Student: The target is a bacterial VapC family toxin from a type II toxin-antitoxin system: MILLDTQIWLWLALGMNRMRPVQISAITEARNRRDTIGVSIISCWEIAKAVELGRVDLNDGSPDWNLAKWFDDAIANTEVEILDLTLDIAIQATTLPGNFHKDPFDQMIVATAIINNCLLVTSDRLIRAYPEVTTIY

The starting minibinder is: MTAEELFMKYYEKMAEIDDLEELEKEFEKGFKEIEKAIKASGMTDSLLLFYFKASYKNIKKRKLRKKKAQ

The two are predicted to dock like this:
């Protein structure tokens, strides 16, 4: 299983060519192997919050546009599985070894990767430096 | 060329095109070549084609905003 962080999934869904070639290849190869590509429910919350705060505009101008429809389309088009924030993940996020000093959302995404034994696709420098999760960059 | 290499090639070409009709023609050419490379590799997955189509839409949206701002 591979896990996409919030930014990677958003780039994929919006067609933004910001991923490194190795990240694109990892996603396409996982799909070819029929491996699960996961996205944390926390990433969905982060995107919804960014829209609320006006930091991201996902509205395509169609008269029936709404955020729930955008998520439905993004999930279907990228064929990702949304991974729940379980009790085990929530606990793990507060007990990450090795002084991982990131915001709570990055802690929850990293804990999701650890609990689900995922390779994490990310461009975040501090997550990439964290030894308890294997990253694709 | 692999499908991923073709994706990058056509993305860079589309990013440089300002004329919307020329942009659409370049997208259609790239889509067919990427699709052909995917089939030649024996893959059935279409995620890269979705990503290429999403990339075209994003580029086109930015070109339209630039024209309106002028």
């Amino acid at each position: 299983m591979i896990l996409l962080d919030t930014q990677i999934w958003l780039w994929l869904a919006l067609g933004m060519n910001r991923m490194r070639p190795v990240q694109i290849s990892a996603i396409t190869e996982a799909r070819n192997r029929r491996d699960t590509i996961g996205v944390s429910i926390i990433s969905c919350w982060e995107i919804a919050k960014a829209v609320e705060l006006g930091r991201v505009d996902l509205n395509d101008g169609s008269p029936d546009w709404n955020l729930a429809k955008w998520f439905d389309d993004a999930i279907a088009n990228t064929e990702v599985e949304i991974l729940d924030l379980t009790l085990d993940i929530a606990i793990q996020a507060t007990t990450l070894p090795g002084n991982f000093h990131k915001d709570p959302f990055d802690q929850m995404i990293v804990a999701t990767a650890i609990i689900n034994n995922c390779l994490l696709v990310t461009s975040d420098r501090l997550i990439r430096a964290y030894p308890e999760v294997t990253t694709i960059y | 060329m692999t499908a991923e290499e073709l994706f990058m090639k056509y993305y860079e070409k589309m990013a440089e095109i300002d004329d919307l009709e020329e942009l659409e023609k370049e997208f259609e050419k790239g889509f067919k070549e990427i699709e052909k490379a995917i089939k030649a590799s024996g893959m059935t997955d279409s995620l890269l084609l979705f990503y290429f189509k999403a990339s075209y839409k994003n580029i086109k949206k930015r070109k339209l905003r630039k024209k309106k701002a002028q």

Where do they meet?

Tutor: The binder's first and third helices, and the loop before the third, face a target surface running from Trp11 to Asn32, with Asn77, Thr78 and Glu79 alongside. All structures and effects here are model predictions, unconfirmed by experiment. Each variant is compared with the parent, the best design so far.

Student: What does M8A do in the binder's first helix?

Tutor: Predicted affinity is essentially unchanged, so the parent stays. Met8 rests against target Asn17, which alanine hardly reaches, suggesting that this contact contributes little.

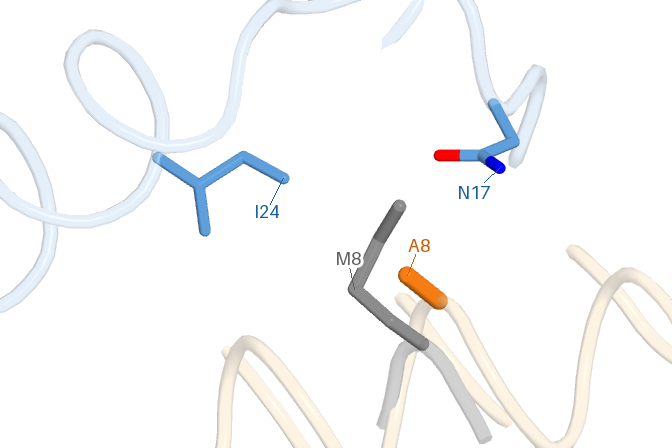
M8A beside target Asn17 and Ile24, with the old side chain gray, the new one orange and target residues blue. Here and below, any dashes link polar atoms that lie close in one sampled model; the text follows the consensus of the predictions, so the two can differ.

Student: And L47I, in the third helix?

Tutor: It is predicted to boost binding and becomes the parent. Isoleucine keeps leucine's contacts with target Arg31 and Thr78 and adds Ile27 and Thr28. Branching nearer the backbone may suit this partly hydrophobic patch.

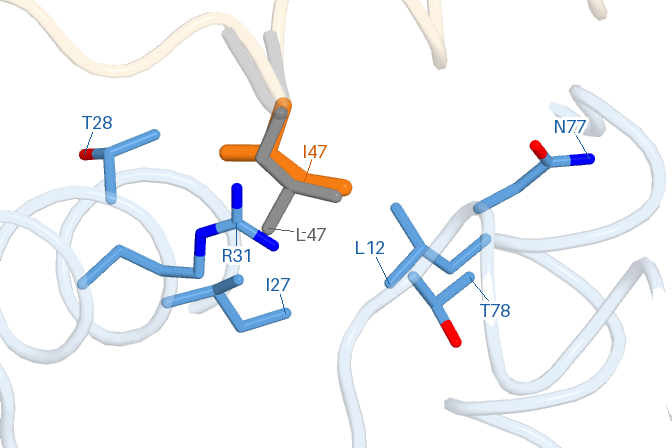
L47I with target Ile27, Thr28, Arg31 and Thr78.

Student: What about Y11E with K61I?

Tutor: Predicted affinity is far lower, and the model cannot place the binder reliably. In the parent, Tyr11 lies against target Asn17, and Lys61 hydrogen-bonds to the backbone of target Asn59. Losing either could be responsible.

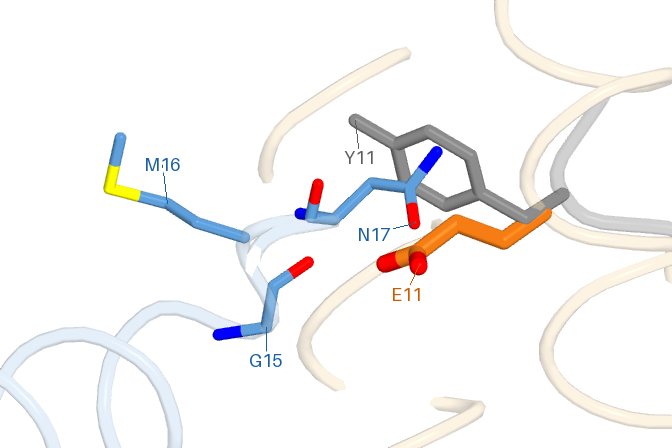
Y11E near target Met16 and Asn17.

Student: E4R and Y11W, both in the first helix?

Tutor: The pair is expected to hurt. Arginine retains glutamate's contact with target Ile24 and hydrogen bond to Ser25, adding Pro21, while tryptophan still meets Asn17. However, binder Phe7 loses Asn17 and Lys61 loses Asn59, so the larger side chains may shift the fit.

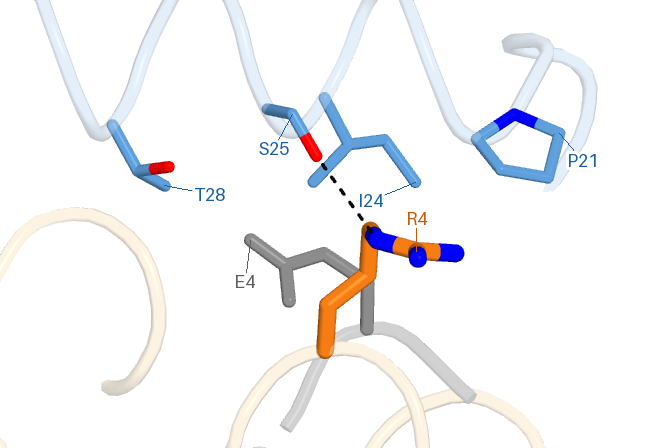
E4R with target Pro21, Ile24 and Ser25.

Student: F7Y, on the same helix?

Tutor: This replacement is expected to help and is carried forward. Both rings sit against target Asn17. A hydroxyl could suit that polar neighbor, but no new contact explains the gain.

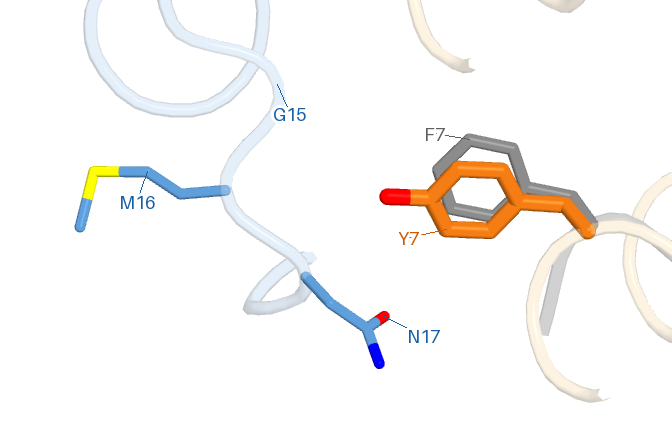
F7Y beside target Met16 and Asn17.

Student: How about T44N in the loop, with Y51M in the third helix?

Tutor: That variant is less likely to bind, by the model. Binder position 44 only grazes target Asn32 either way. Tyr51 nestles among target Leu12, Gly15, Met16, Met19 and Ile24, hydrogen-bonding to Met16's backbone, whereas methionine keeps only Leu12 and Met19. That is the likelier cause, though it isn't isolated.

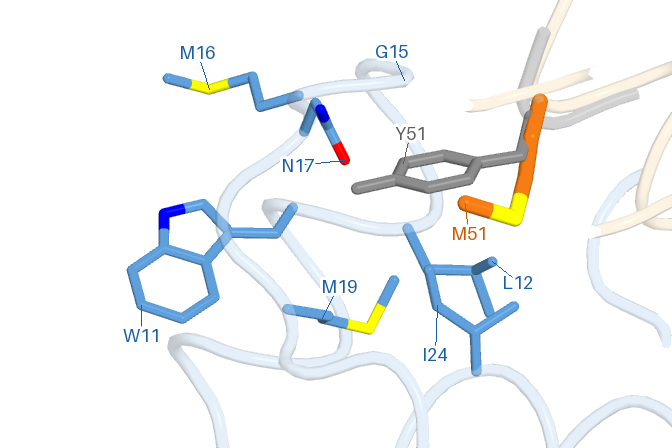
Y51M among target Leu12, Gly15, Met16, Met19 and Ile24.

Student: What happens with E16K and N58Y?

Tutor: Predicted affinity is higher, and both join the parent. Binder position 16 has no lasting target contact before or after. In the third helix, position 58 trades a hydrogen bond to target Leu14's backbone for a ring against Met16, and binder Tyr7 gains target Ile24. Hydrophobic packing may explain the gain, but the replacements share the credit.

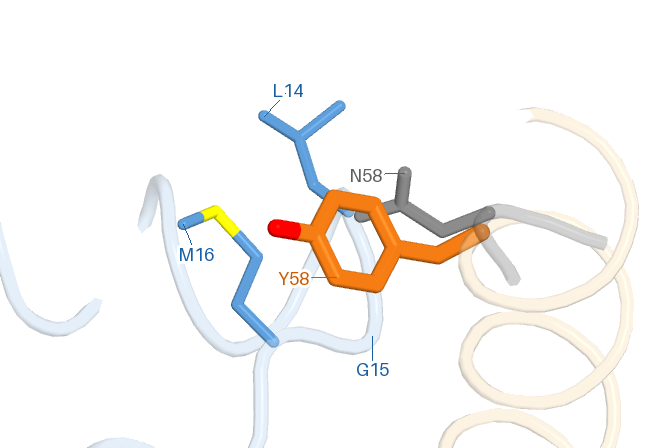
N58Y with target Leu14, Gly15 and Met16.

Student: M8N together with Y51R?

Tutor: They are predicted to diminish binding sharply. Binder Asn8 hydrogen-bonds to target Asn17, which methionine simply touched. Arginine keeps only target Leu12 and Ile24 from tyrosine's pocket and loses the backbone hydrogen bond.

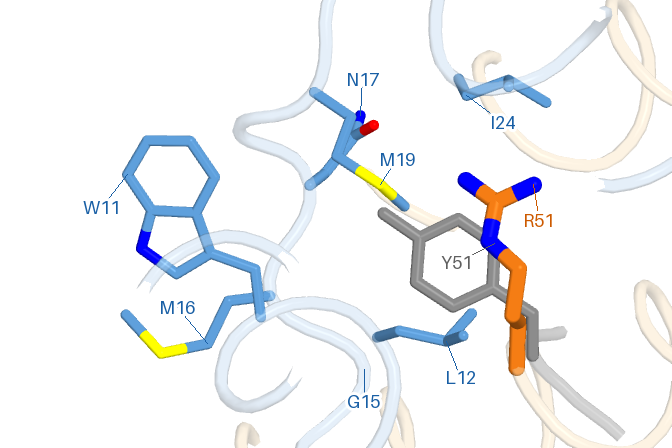
Y51R with target Leu12, Met16, Met19 and Ile24.

Student: And Y51R alone?

Tutor: It is expected to hurt badly, with no dependable binding position emerging. So this replacement suffices for a large loss, presumably because a flexible, charged side chain fits poorly where tyrosine's ring lay among hydrophobic groups.

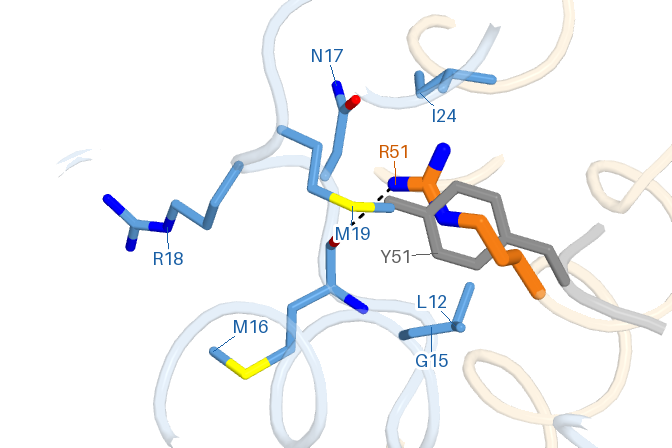
Y51R near target Leu12, Met16, Arg18 and Met19.

Student: What does D45F do in the loop?

Tutor: Predicted affinity is lower. Aspartate forms a salt bridge with target Arg31; phenylalanine gives that up to lie against Thr28, Arg31 and Asn32, while binder Glu4 loses target Ile24. A bulky ring may sit awkwardly on this polar patch.

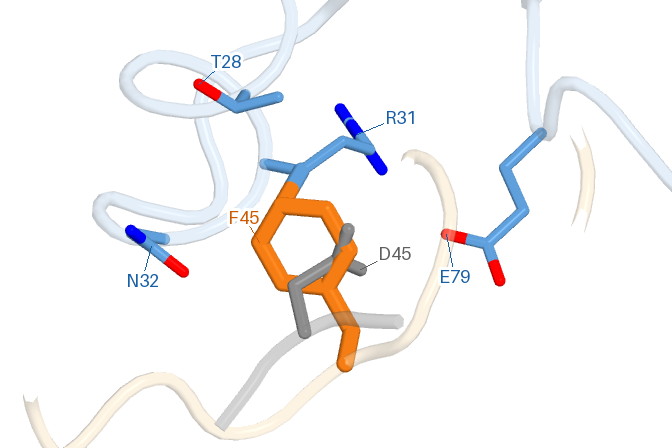
D45F with target Thr28, Arg31 and Asn32.

Student: Y58V?

Tutor: The variant is much less likely to bind, by the model, and its placement is uncertain. Valine is probably too short to cover target Met16 as tyrosine does, and cannot make the earlier asparagine's side-chain hydrogen bond either.

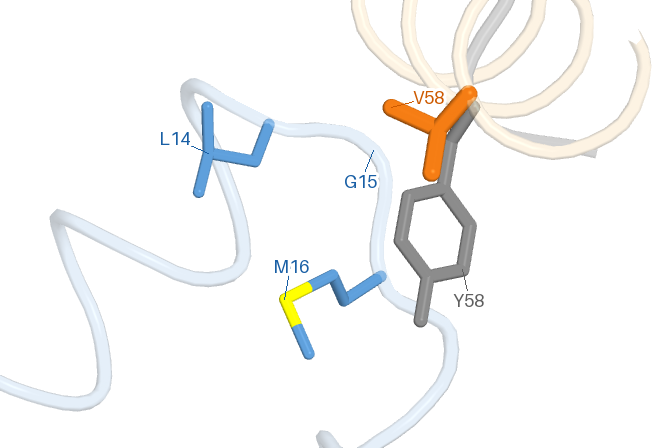
Y58V laid onto the parent's pose, near target Leu14, Gly15 and Met16.

Student: K9I with D45N?

Tutor: Predicted affinity stays about level, and neither is kept. Binder position 9 makes no consistent target contact in either form. Asn45 still touches target Arg31 without the salt bridge, and binder Thr44's backbone gains a hydrogen bond to Asn32. This suggests that phenylalanine's problem is more than the missing charge.

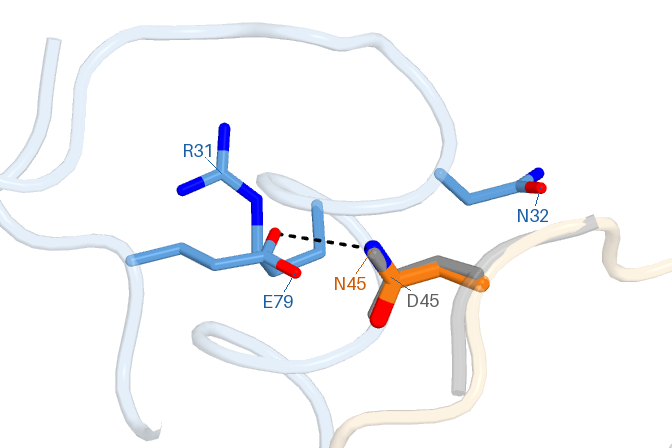
D45N beside target Arg31, Asn32 and Glu79.

Student: What about M43K in the loop and F52P in the third helix?

Tutor: Together they are predicted to boost binding, giving a new parent. Lysine keeps methionine's contact with target Asn32 and adds a salt bridge to Glu29. Neither residue at binder position 52 steadily touches the target, but proline could reshape the helix. Binder Met8 also moves from target Asn17 to Pro21, so the salt bridge may be only part of the explanation.

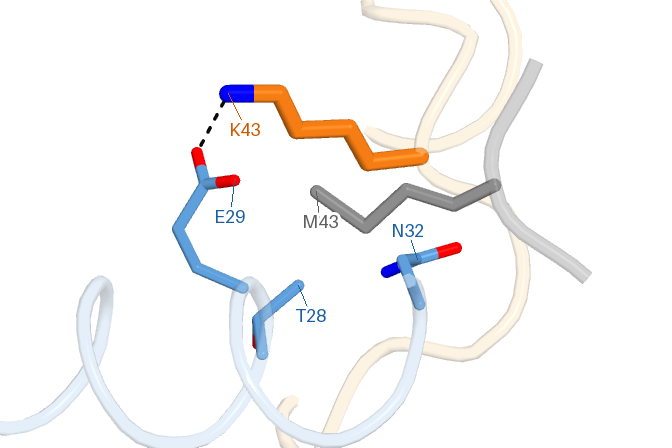
M43K with target Thr28, Glu29 and Asn32.

Student: Y11Q and F50W?

Tutor: Predicted affinity is much lower, and no convincing arrangement appears. In the parent's third helix, Phe50 fits against target Leu12, Ala13, Asn77 and Thr78. Tryptophan may be too large there, or glutamine may poorly replace the ring against target Asn17.

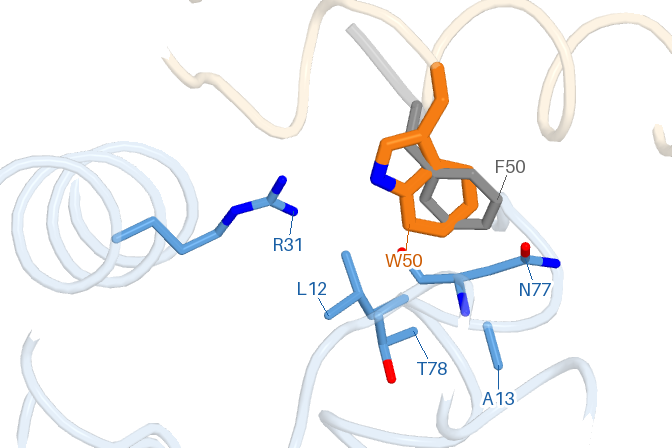
F50W with target Leu12, Ala13, Asn77 and Thr78.

Student: How does Y51R fare in this parent?

Tutor: It is again expected to hurt greatly. Of tyrosine's target partners, arginine retains only Ile24. Binder Ser46 gains hydrogen bonds to target Arg31 and Glu79, but these apparently cannot compensate for the vacated pocket.

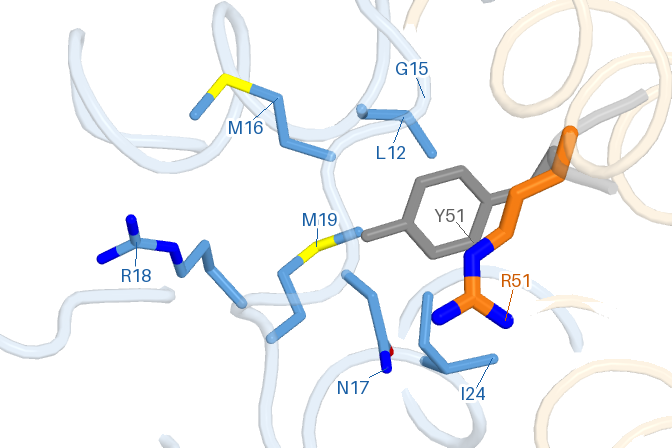
Y51R among target Leu12, Met16, Met19 and Ile24.

Student: And F50V?

Tutor: It is predicted to diminish binding steeply. Valine reaches only target Asn77, losing phenylalanine's contacts with Leu12, Ala13 and Thr78. Being hydrophobic seems insufficient without the size to span this patch.

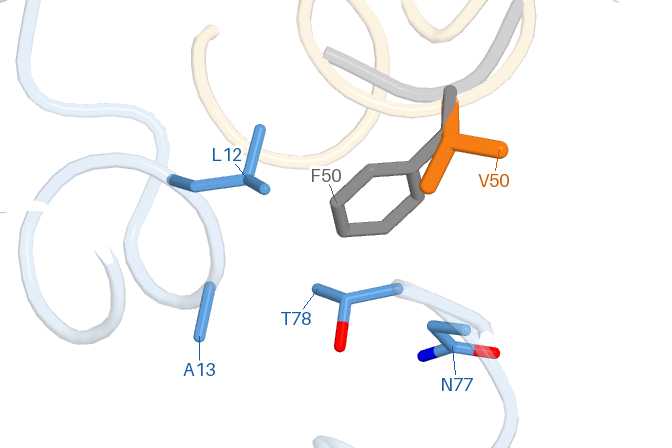
F50V with target Leu12, Ala13, Asn77 and Thr78.

Student: Y7E with M8Y?

Tutor: That variant is far less likely to bind, by the model, which finds no trustworthy pose. In the parent, Tyr7 contacts target Asn17 and Ile24, and Met8 contacts Pro21. Swapping a ring for a charge, crowding its neighbor, or both could be responsible.

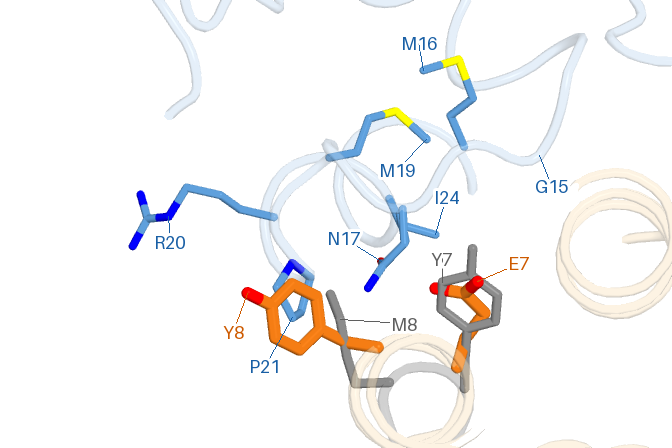
Y7E and M8Y near target Asn17, Pro21 and Ile24.

Student: Which design comes out best overall?

Tutor: The one carrying F7Y, E16K, M43K, L47I, F52P and N58Y. Its predicted affinity is far higher than the start's, and its interface is modelled with confidence: MTAEELYMKYYEKMAKIDDLEELEKEFEKGFKEIEKAIKASGKTDSILLFYPKASYKYIKKRKLRKKKAQ

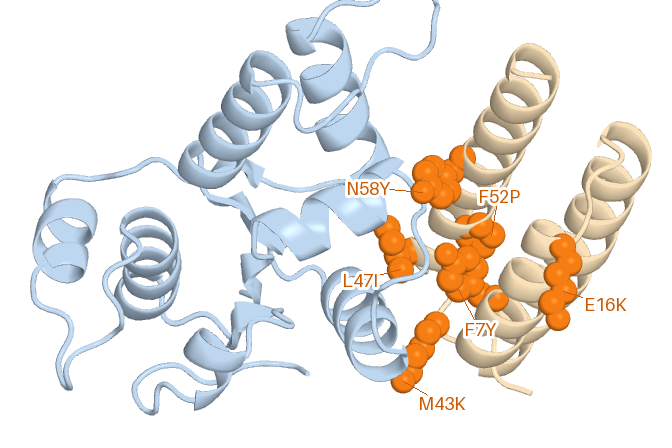
The final complex, with the target pale blue, the binder pale orange and side chains that differ from the start as orange spheres.

Student: So what does this target want from a binder?

Tutor: The predictions favor a core of well-fitted rings on the third helix: Tyr51 in the pocket around target Leu12, Met16 and Met19, Phe50 spanning Ala13 to Thr78, and Tyr58 against Met16. Beside them, they prefer isoleucine to leucine at binder position 47, near target Ile27.

On the first helix, they favor tyrosine at position 7, facing target Asn17. Tyr11 also seems worth keeping, though it never changes alone. In the loop, they lean toward a small polar residue at 45 beside target Arg31, and Lys43 opposite Glu29, whose benefit cannot be separated from Pro52's.

They argue against arginine at 51, valine at 50 or 58, and a bulky ring at 45.